# Editing a nanobody against an Lrp/AsnC ligand binding domain

The target was an Lrp/AsnC ligand binding domain-containing protein from Pseudomonadota.

Target sequence: MINDRALGLGFGAVLFVQLKGTTQEEILAFEQALTDVKEIAQAQRLFGEPDYLLHVHTADLTSYQRLYDEKLSNLPNVARITSTLVMKELDLG

Starting nanobody, numbered sequentially along the chain: QVQLQESGGGLVQAGGSLRLSCAASGSGIRVLDAGWYRQAPGKQRELVAHSNRYGGTTYADSVKGRFTISRDNAKNTVYLQMNSLKPEDTAVYYCNARIDILHLILEDYWGQGTQVTVSS

Here is the predicted structure of the unmutated complex.
């Protein structure tokens, strides 16, 4: 939805998440927690490593850091998060 | 590269005290959650004390009132003050910390361990 917006300069991050465990219960706990984080625009469950790819959008870097501290770093069943920041978004369509 | 280094272990007589330190080194790091675990020969590793990022602490029943976990966030260092030591406290003590690097990498790290031996 948010295509560009002069006023909504988006801040994006891509998170690679490795889970601690992959039983059905452990996966559901992680996935249910994702639904409480509105800034996650897309989440993909992957084969192999990492287990998940998350696309996170916030208004700016400060908002991202607050979200990270308050929610992302507290997601259940997480062994590791590695992130990269989005340099440029392309609207190809 | 992130490393955890324990220090302060050694040999002490029953009733004595030791203070363990766990220093985290690395560029751009924050220690979020940290704790001390111990493992005696032939036993499973067990939690001794834990400090979360919000200041909450948790202790094993066997050490409550005798051990105190604390931290110095400016030095990225976690401490375990061990008082009234008993022979049953003899073990290798390990530091574990969940560490954030620049809001980009979140991961748990373990130290190599330090030996604590309490003689009667």
């Amino acid at each position: 939805m948010i295509n560009d917006r002069a006023l909504g300069l988006g801040f994006g991050a891509v998170l690679f998440v490795q889970l601690k465990g992959t039983t059905q219960e452990e996966i559901l706990a992680f996935e249910q927690a994702l639904t409480d984080v509105k800034e996650i625009a897309q989440a993909q469950r992957l084969f192999g490593e990492p287990d998940y790819l998350l696309h996170v959008h916030t208004a700016d870097l400060t908002s991202y850091q607050r979200l990270y501290d308050e929610k992302l770093s507290n997601l259940p069943n997480v062994a590791r998060i590695t992130s990269t920041l989005v340099m440029k978004e392309l609207d190809l369509g | 590269q992130v490393q955890l280094q324990e220090s302060g272990g050694g040999l002490v007589q029953a009733g004595g005290s030791l203070r363990l330190s766990c220093a985290a080194s690395g560029s751009g790091i924050r220690v979020l959650d940290a704790g001390w675990y111990r493992q005696a020969p032939g036993k499973q590793r067990e939690l001794v004390a834990h400090s979360n990022r919000y200041g909450g602490t948790t202790y094993a029943d066997s050490v409550k009132g005798r051990f105190t976990i604390s931290r110095d966030n400016a030095k990225n260092t976690v401490y375990l003050q061990m008082n009234s030591l008993k022979p049953e406290d003899t073990a290798v003590y390990y530091c574990n910390a969940r560490i954030d690097i620049l809001h980009l990498i979140l991961e748990d790290y373990w130290g190599q361990g330090t030996q604590v031996t309490v003689s009667s």

All structures and binding effects here are model predictions, and experiments might show something different.

## Ile105Val

The Ile105Val variant was predicted to bind about as well as the starting design, which stayed in place. In the binder's CDR3 loop, Ile105 only brushed the target's Tyr68, Arg80, Ile81 and Thr82, and valine still grazed Tyr68 and Ile81. The missing carbon had apparently contributed little.

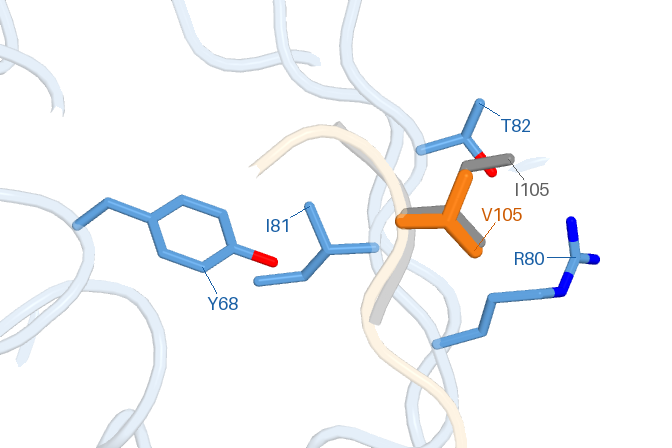
Ile105Val beside the target's Tyr68, Arg80, Ile81 and Thr82, with the old side chain gray, the new one orange and target residues blue. Dashes in these pictures mark polar contacts in a single prediction; the text counts only contacts that most of the models share.

## Arg53Gln and Glu107Tyr

Together, Arg53Gln and Glu107Tyr sharply reduced predicted binding. The binder's Arg53, in CDR2, had hydrogen-bonded to the target's Ser73, while its Glu107, in CDR3, had packed against the target's Arg80 and formed a salt bridge with it. The variant could not be placed reliably on the target, and either edit could have been responsible.

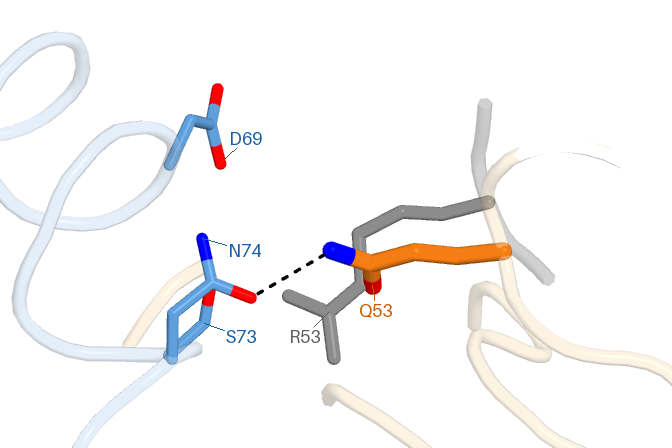
Arg53Gln near the target's Asp69, Ser73 and Asn74.

## Leu106Val

Leu106Val yielded a binder expected to grip far less firmly, with no dependable binding position. In CDR3, Leu106 had rested against the target's helical Ser73 and strand residue Ile81, and made a backbone hydrogen bond with Ile81. Valine is also hydrophobic, but is shorter and branches nearer the backbone, so it probably could not fill the same space.

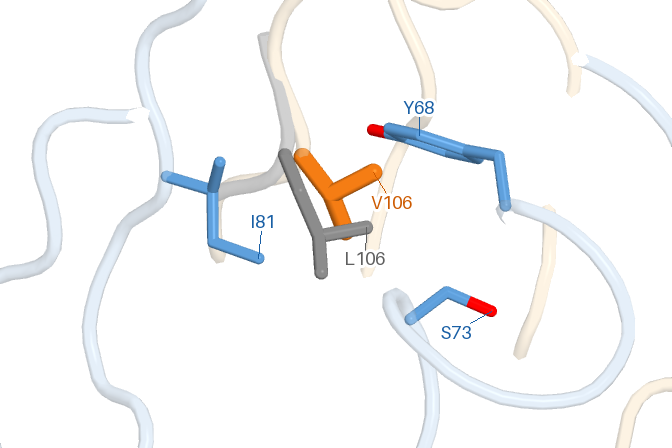
Leu106Val, laid onto the earlier design's pose, with the target's Tyr68, Ser73 and Ile81.

## Leu32His and His103Ser

Given Leu32His and His103Ser, the binder was predicted to bind far worse. In CDR1, Leu32 had only grazed the target's Ser73, whereas histidine packed against it and hydrogen-bonded to its backbone and to Asn74. In CDR3, serine kept His103's packing against the target's Gln65 and Tyr68 and its hydrogen bond to Asp69. Elsewhere, gains outnumbered losses, so the contacts did not explain the decline.

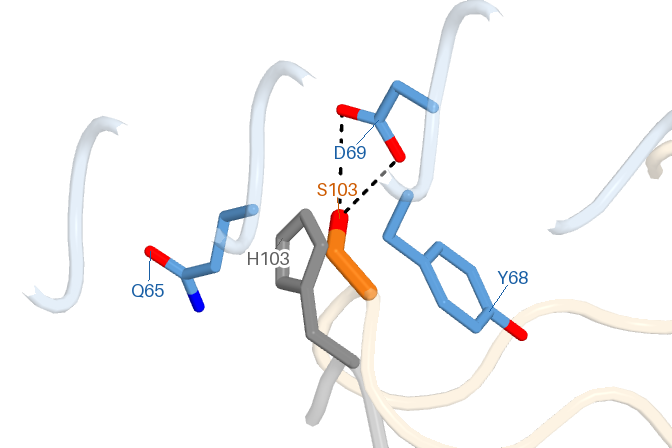
His103Ser with the target's Gln65, Tyr68 and Asp69.

## Arg30Leu

Consider Arg30Leu, which greatly weakened modelled binding. Arg30, in CDR1, had formed a salt bridge with Asp69 on the target's helix. Uncharged leucine found no lasting contact, and the binder's Leu104 also lost its packing against the target's Leu85. The charge pair was probably an important anchor.

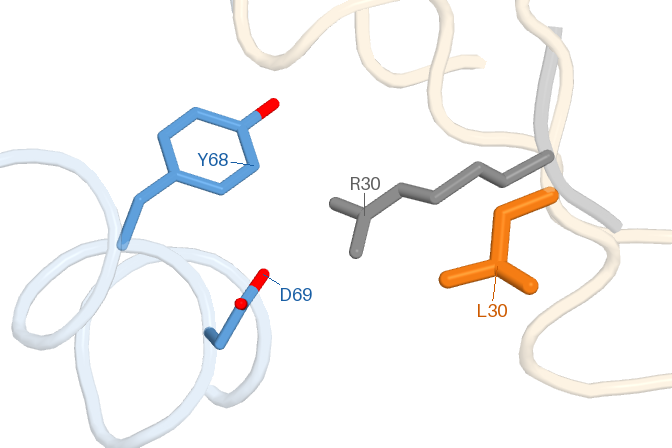
Arg30Leu near the target's Tyr68 and Asp69.

## Leu104Met and Leu106Asn

The variant with Leu104Met and Leu106Asn was predicted to bind far worse. Both CDR3 positions kept their backbone-to-backbone hydrogen bonds with the target's strand, 104 with Ser83 and 106 with Ile81. However, methionine lost a second bond to Ser83 and the packing against Ser83 and Leu85, while polar asparagine lost the packing against Ser73 and Ile81. Backbone pairing alone seemed insufficient.

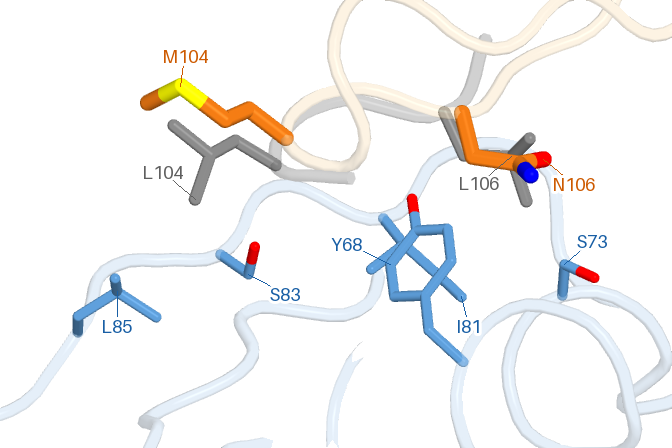
Leu104Met and Leu106Asn with the target's Tyr68, Ser73, Ile81, Ser83 and Leu85.

## Leu106Glu

What Leu106Glu did to predicted binding was reduce it severely, leaving no reliable pose. Burying a charged group costs it its contacts with water, which may explain why glutamate could not replace leucine against the target's Ser73 and Ile81.

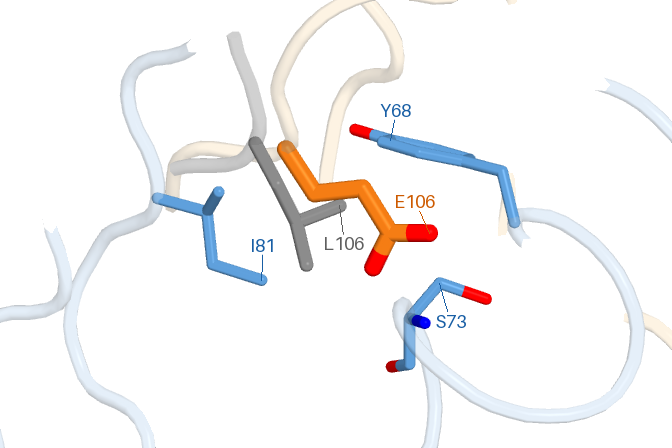
Leu106Glu, laid onto the earlier design's pose, with the target's Tyr68, Ser73 and Ile81.

## Arg53His and Leu104Met

Arg53His with Leu104Met yielded a binder expected to grip less firmly. The shorter histidine lost arginine's hydrogen bond to the target's Ser73 and merely skimmed Ser73 and Asn74. Methionine kept both hydrogen bonds to the target's Ser83 but no longer packed against Ser83 or Leu85. The two effects could not be separated.

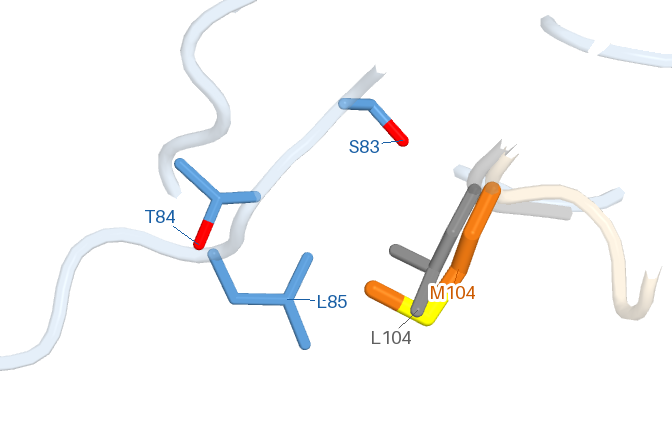
Leu104Met with the target's Ser83, Thr84 and Leu85.

## Leu104Gln and Glu107Asp

Given Leu104Gln and Glu107Asp, the binder was predicted to bind better, and it became the best design so far. Glutamine kept both backbone hydrogen bonds to the target's Ser83 but gave up leucine's packing, which was apparently dispensable. Aspartate kept the packing and salt bridge with the target's Arg80.

The gains appeared elsewhere in CDR3. The binder's Arg98 added a hydrogen bond to the backbone of the target's Ala79 and no longer sat near the like charge of Lys20. The binder's His103 gained a backbone hydrogen bond to the target's Ser83, and its Ile105 packed against Thr82. The loop may have settled better along the strand.

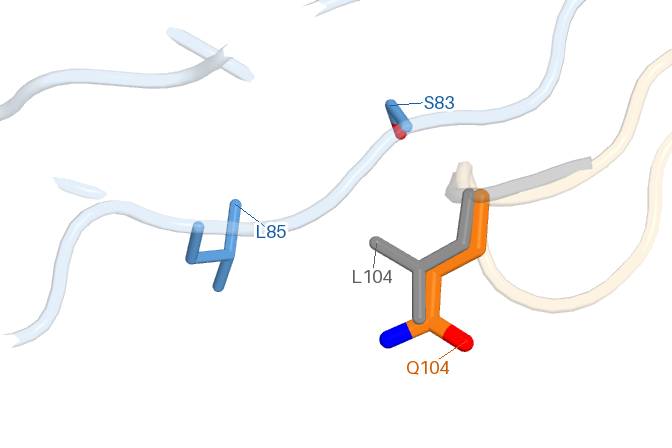
Leu104Gln with the target's Ser83 and Leu85.

## His103Gly

Consider His103Gly, which left modelled binding far below that of the best design so far. Glycine kept the backbone hydrogen bond to the target's Ser83 but, lacking a side chain, lost the packing against Gln65 and Tyr68 and the bond to Asp69. The binder's Ile105 also stopped packing against the target's Thr82. Lost helix contacts and a floppier loop may both have contributed.

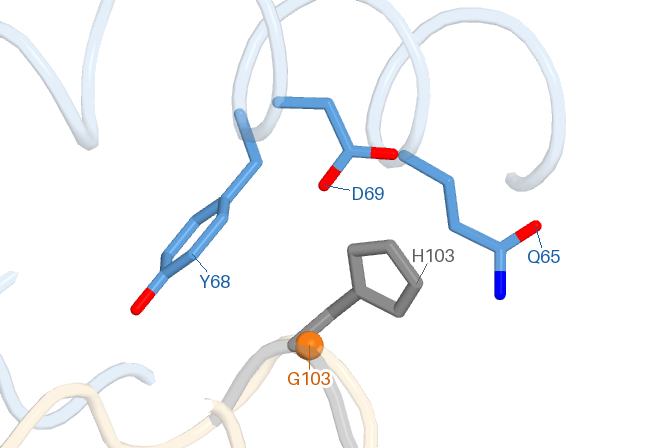
His103Gly with the target's Gln65, Tyr68 and Asp69.

## Arg98Lys

The Arg98Lys variant was predicted to bind worse. The binder's Arg98 had hydrogen-bonded to the target's backbone at Val78 and Ala79. Lysine kept the charge but lost both bonds and sat near the target's positive Lys20, while the binder's Arg53 lost a bond to the target's Asn74. Arginine's branched tip, with several hydrogen-bond donors, seemed to matter beyond its charge.

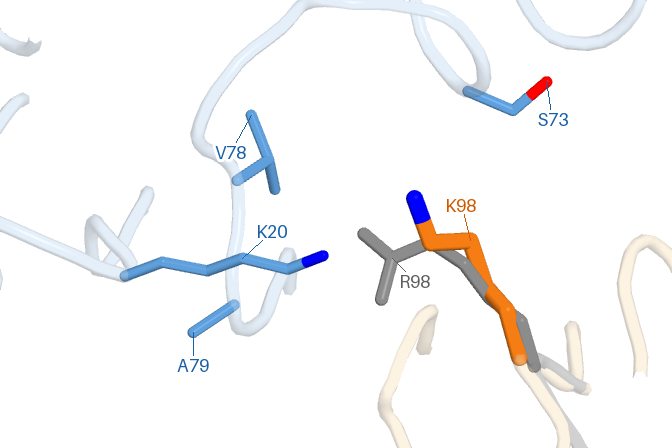
Arg98Lys with the target's Lys20, Ser73, Val78 and Ala79.

## Arg98Ser

Arg98Ser cut predicted binding steeply, and no trustworthy pose emerged. Serine can donate a hydrogen bond, but was probably much too short to reach the target's backbone at Val78 and Ala79.

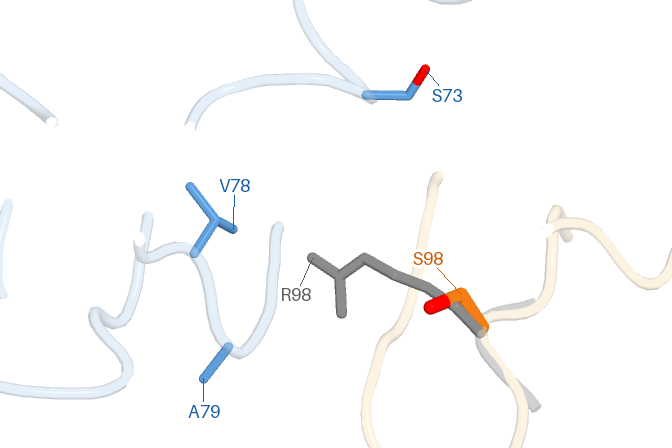
Arg98Ser, laid onto the earlier design's pose, with the target's Ser73, Val78 and Ala79.

## Leu106Ala

Leu106Ala yielded a binder expected to grip far less firmly, again without a reliable placement. Alanine's lone methyl group presumably left a gap where leucine had met the target's Ser73 and Ile81.

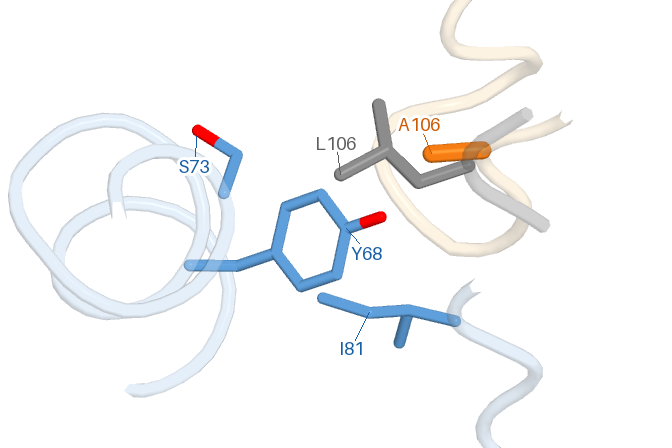
Leu106Ala with the target's Tyr68, Ser73 and Ile81.

## Arg53Tyr and Ile105Phe

Given Arg53Tyr and Ile105Phe, the binder was predicted to bind far worse. Tyrosine made no stable contact, forfeiting arginine's hydrogen bonds to the target's Ser73 and Asn74, while phenylalanine still packed against Thr82. The bonds from the binder's Arg98 to Ala79 and from its His103 to Ser83 also vanished. Like charges drew close, with the binder's Arg98 near the target's Lys20 and its Asp100 near Asp69. Neither edit could be blamed alone.

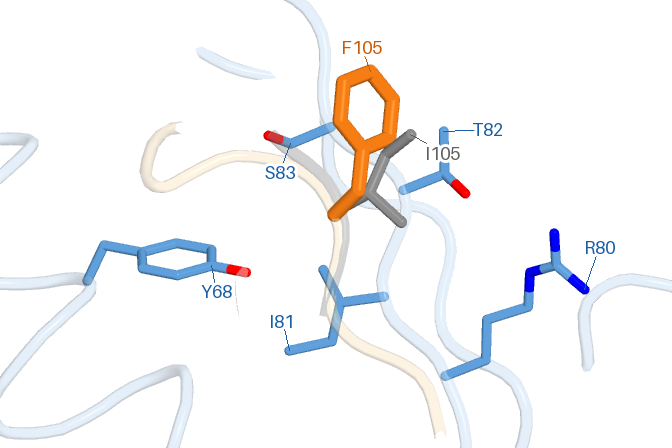
Ile105Phe with the target's Tyr68, Arg80, Ile81, Thr82 and Ser83.

## Asp107Glu

Consider Asp107Glu, a reversal that left modelled binding about the same and was not kept. Both acids packed against the target's Arg80 and formed a salt bridge with it. The binder's Asp108 gained a salt bridge with the target's Lys20, but its Arg98 moved near Lys20 and lost the Ala79 bond, and its Ile105 lost the Thr82 packing. Since Gln104 remained, it was the likelier source of the earlier improvement.

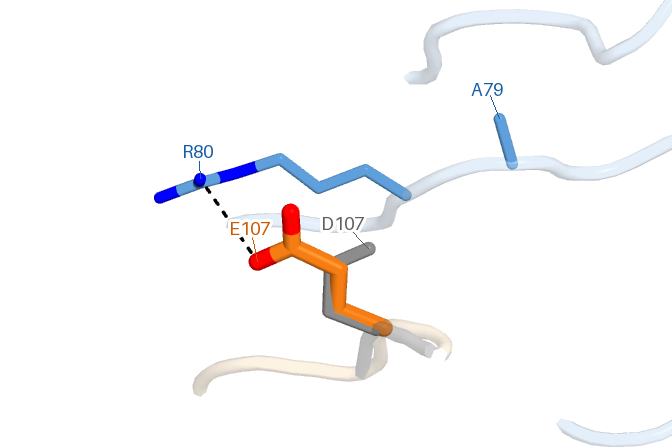
Asp107Glu with the target's Ala79 and Arg80.

## Leu32Phe

The Leu32Phe variant was predicted to bind better and became the best design so far. Where leucine had only grazed the target's Ser73, the larger ring packed against it, plausibly filling spare room beside the helix. The binder's Arg53 also switched a hydrogen bond from the target's Ser73 backbone to its Asp69 backbone. Histidine had packed here too, but its effect had been entangled with His103Ser.

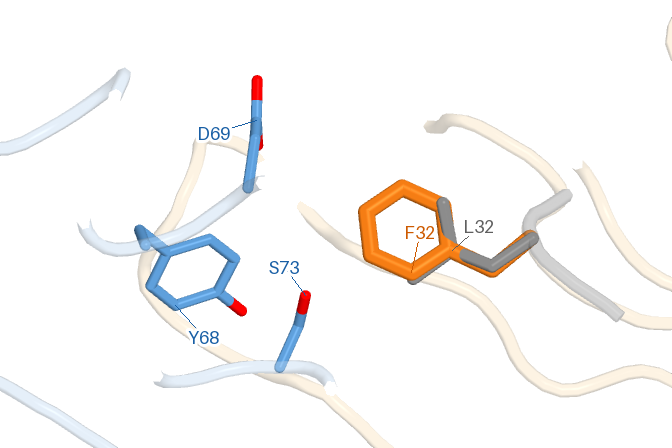
Leu32Phe with the target's Tyr68, Asp69 and Ser73.

## Leu106Asp

What Leu106Asp did to predicted binding was lower it drastically, with no credible pose remaining. Short and charged, aspartate probably offered neither the reach nor the nonpolar surface that leucine had presented to the target's Ser73 and Ile81.

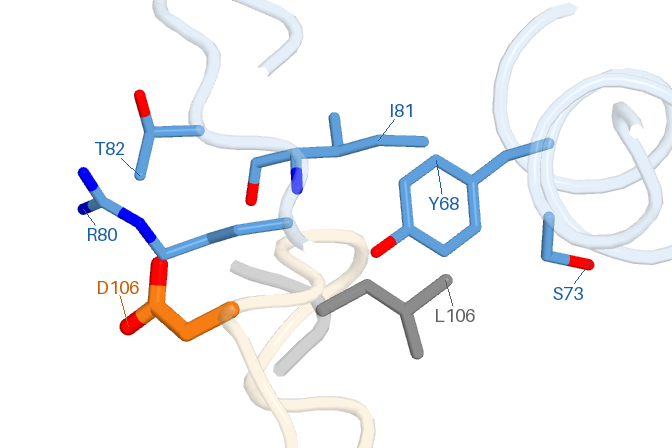
Leu106Asp, laid onto the earlier design's pose, with the target's Tyr68, Ser73, Arg80, Ile81 and Thr82.

## Leu106Ala and Asp107Asn

Leu106Ala with Asp107Asn yielded a binder expected to grip far less firmly, and it could not be positioned reliably. The edits removed the leucine against the target's Ser73 and Ile81 and neutralized the aspartate resting against Arg80. Leu106Ala alone had already done comparable damage, so this said little about asparagine.

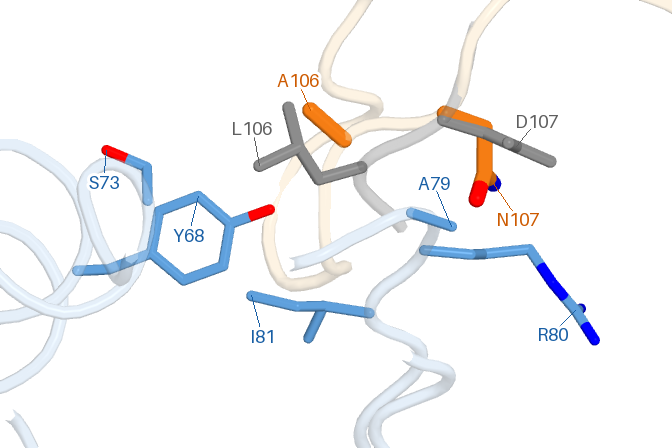
Leu106Ala and Asp107Asn, laid onto the earlier design's pose, with the target's Tyr68, Ser73, Ala79, Arg80 and Ile81.

## What this target wants from a binder

The best design overall carried Leu32Phe, Leu104Gln and Glu107Asp. It was predicted to bind far better than the start, with a confidently modelled interface.

Final sequence: QVQLQESGGGLVQAGGSLRLSCAASGSGIRVFDAGWYRQAPGKQRELVAHSNRYGGTTYADSVKGRFTISRDNAKNTVYLQMNSLKPEDTAVYYCNARIDILHQILDDYWGQGTQVTVSS

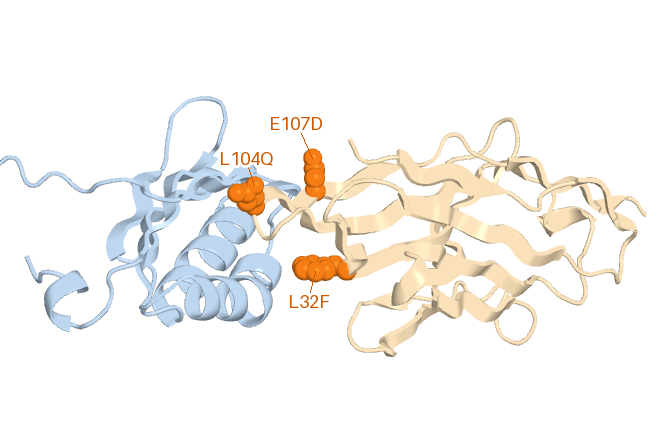
The whole final complex, with the target pale blue, the binder pale orange and side chains that differ from the start as orange spheres.

Along the target's strand, the predictions favored a CDR3 backbone paired with Ile81 and Ser83, with leucine at binder position 106 packed against Ser73 and Ile81. They also favored arginine at 98, reaching the target's Val78 and Ala79 backbone, and glutamine at 104. Either acid served at 107 beside the target's Arg80, and position 105 tolerated valine.

Along the target's helix, the predictions favored the binder's Arg30 paired with Asp69, its Phe32 against Ser73, and its His103 against Gln65, Tyr68 and Asp69. The binder's Arg53 bonded to Asp69, Ser73 and Asn74, and every design replacing it fared worse, though always alongside another edit. Its Tyr54 and Asp100 bonded to the target's Asn74 and Tyr68, respectively, but were never varied.

The predictions argued against smaller, polar or charged residues at binder position 106, against replacing the arginines at 30 and 98, and against glycine at 103.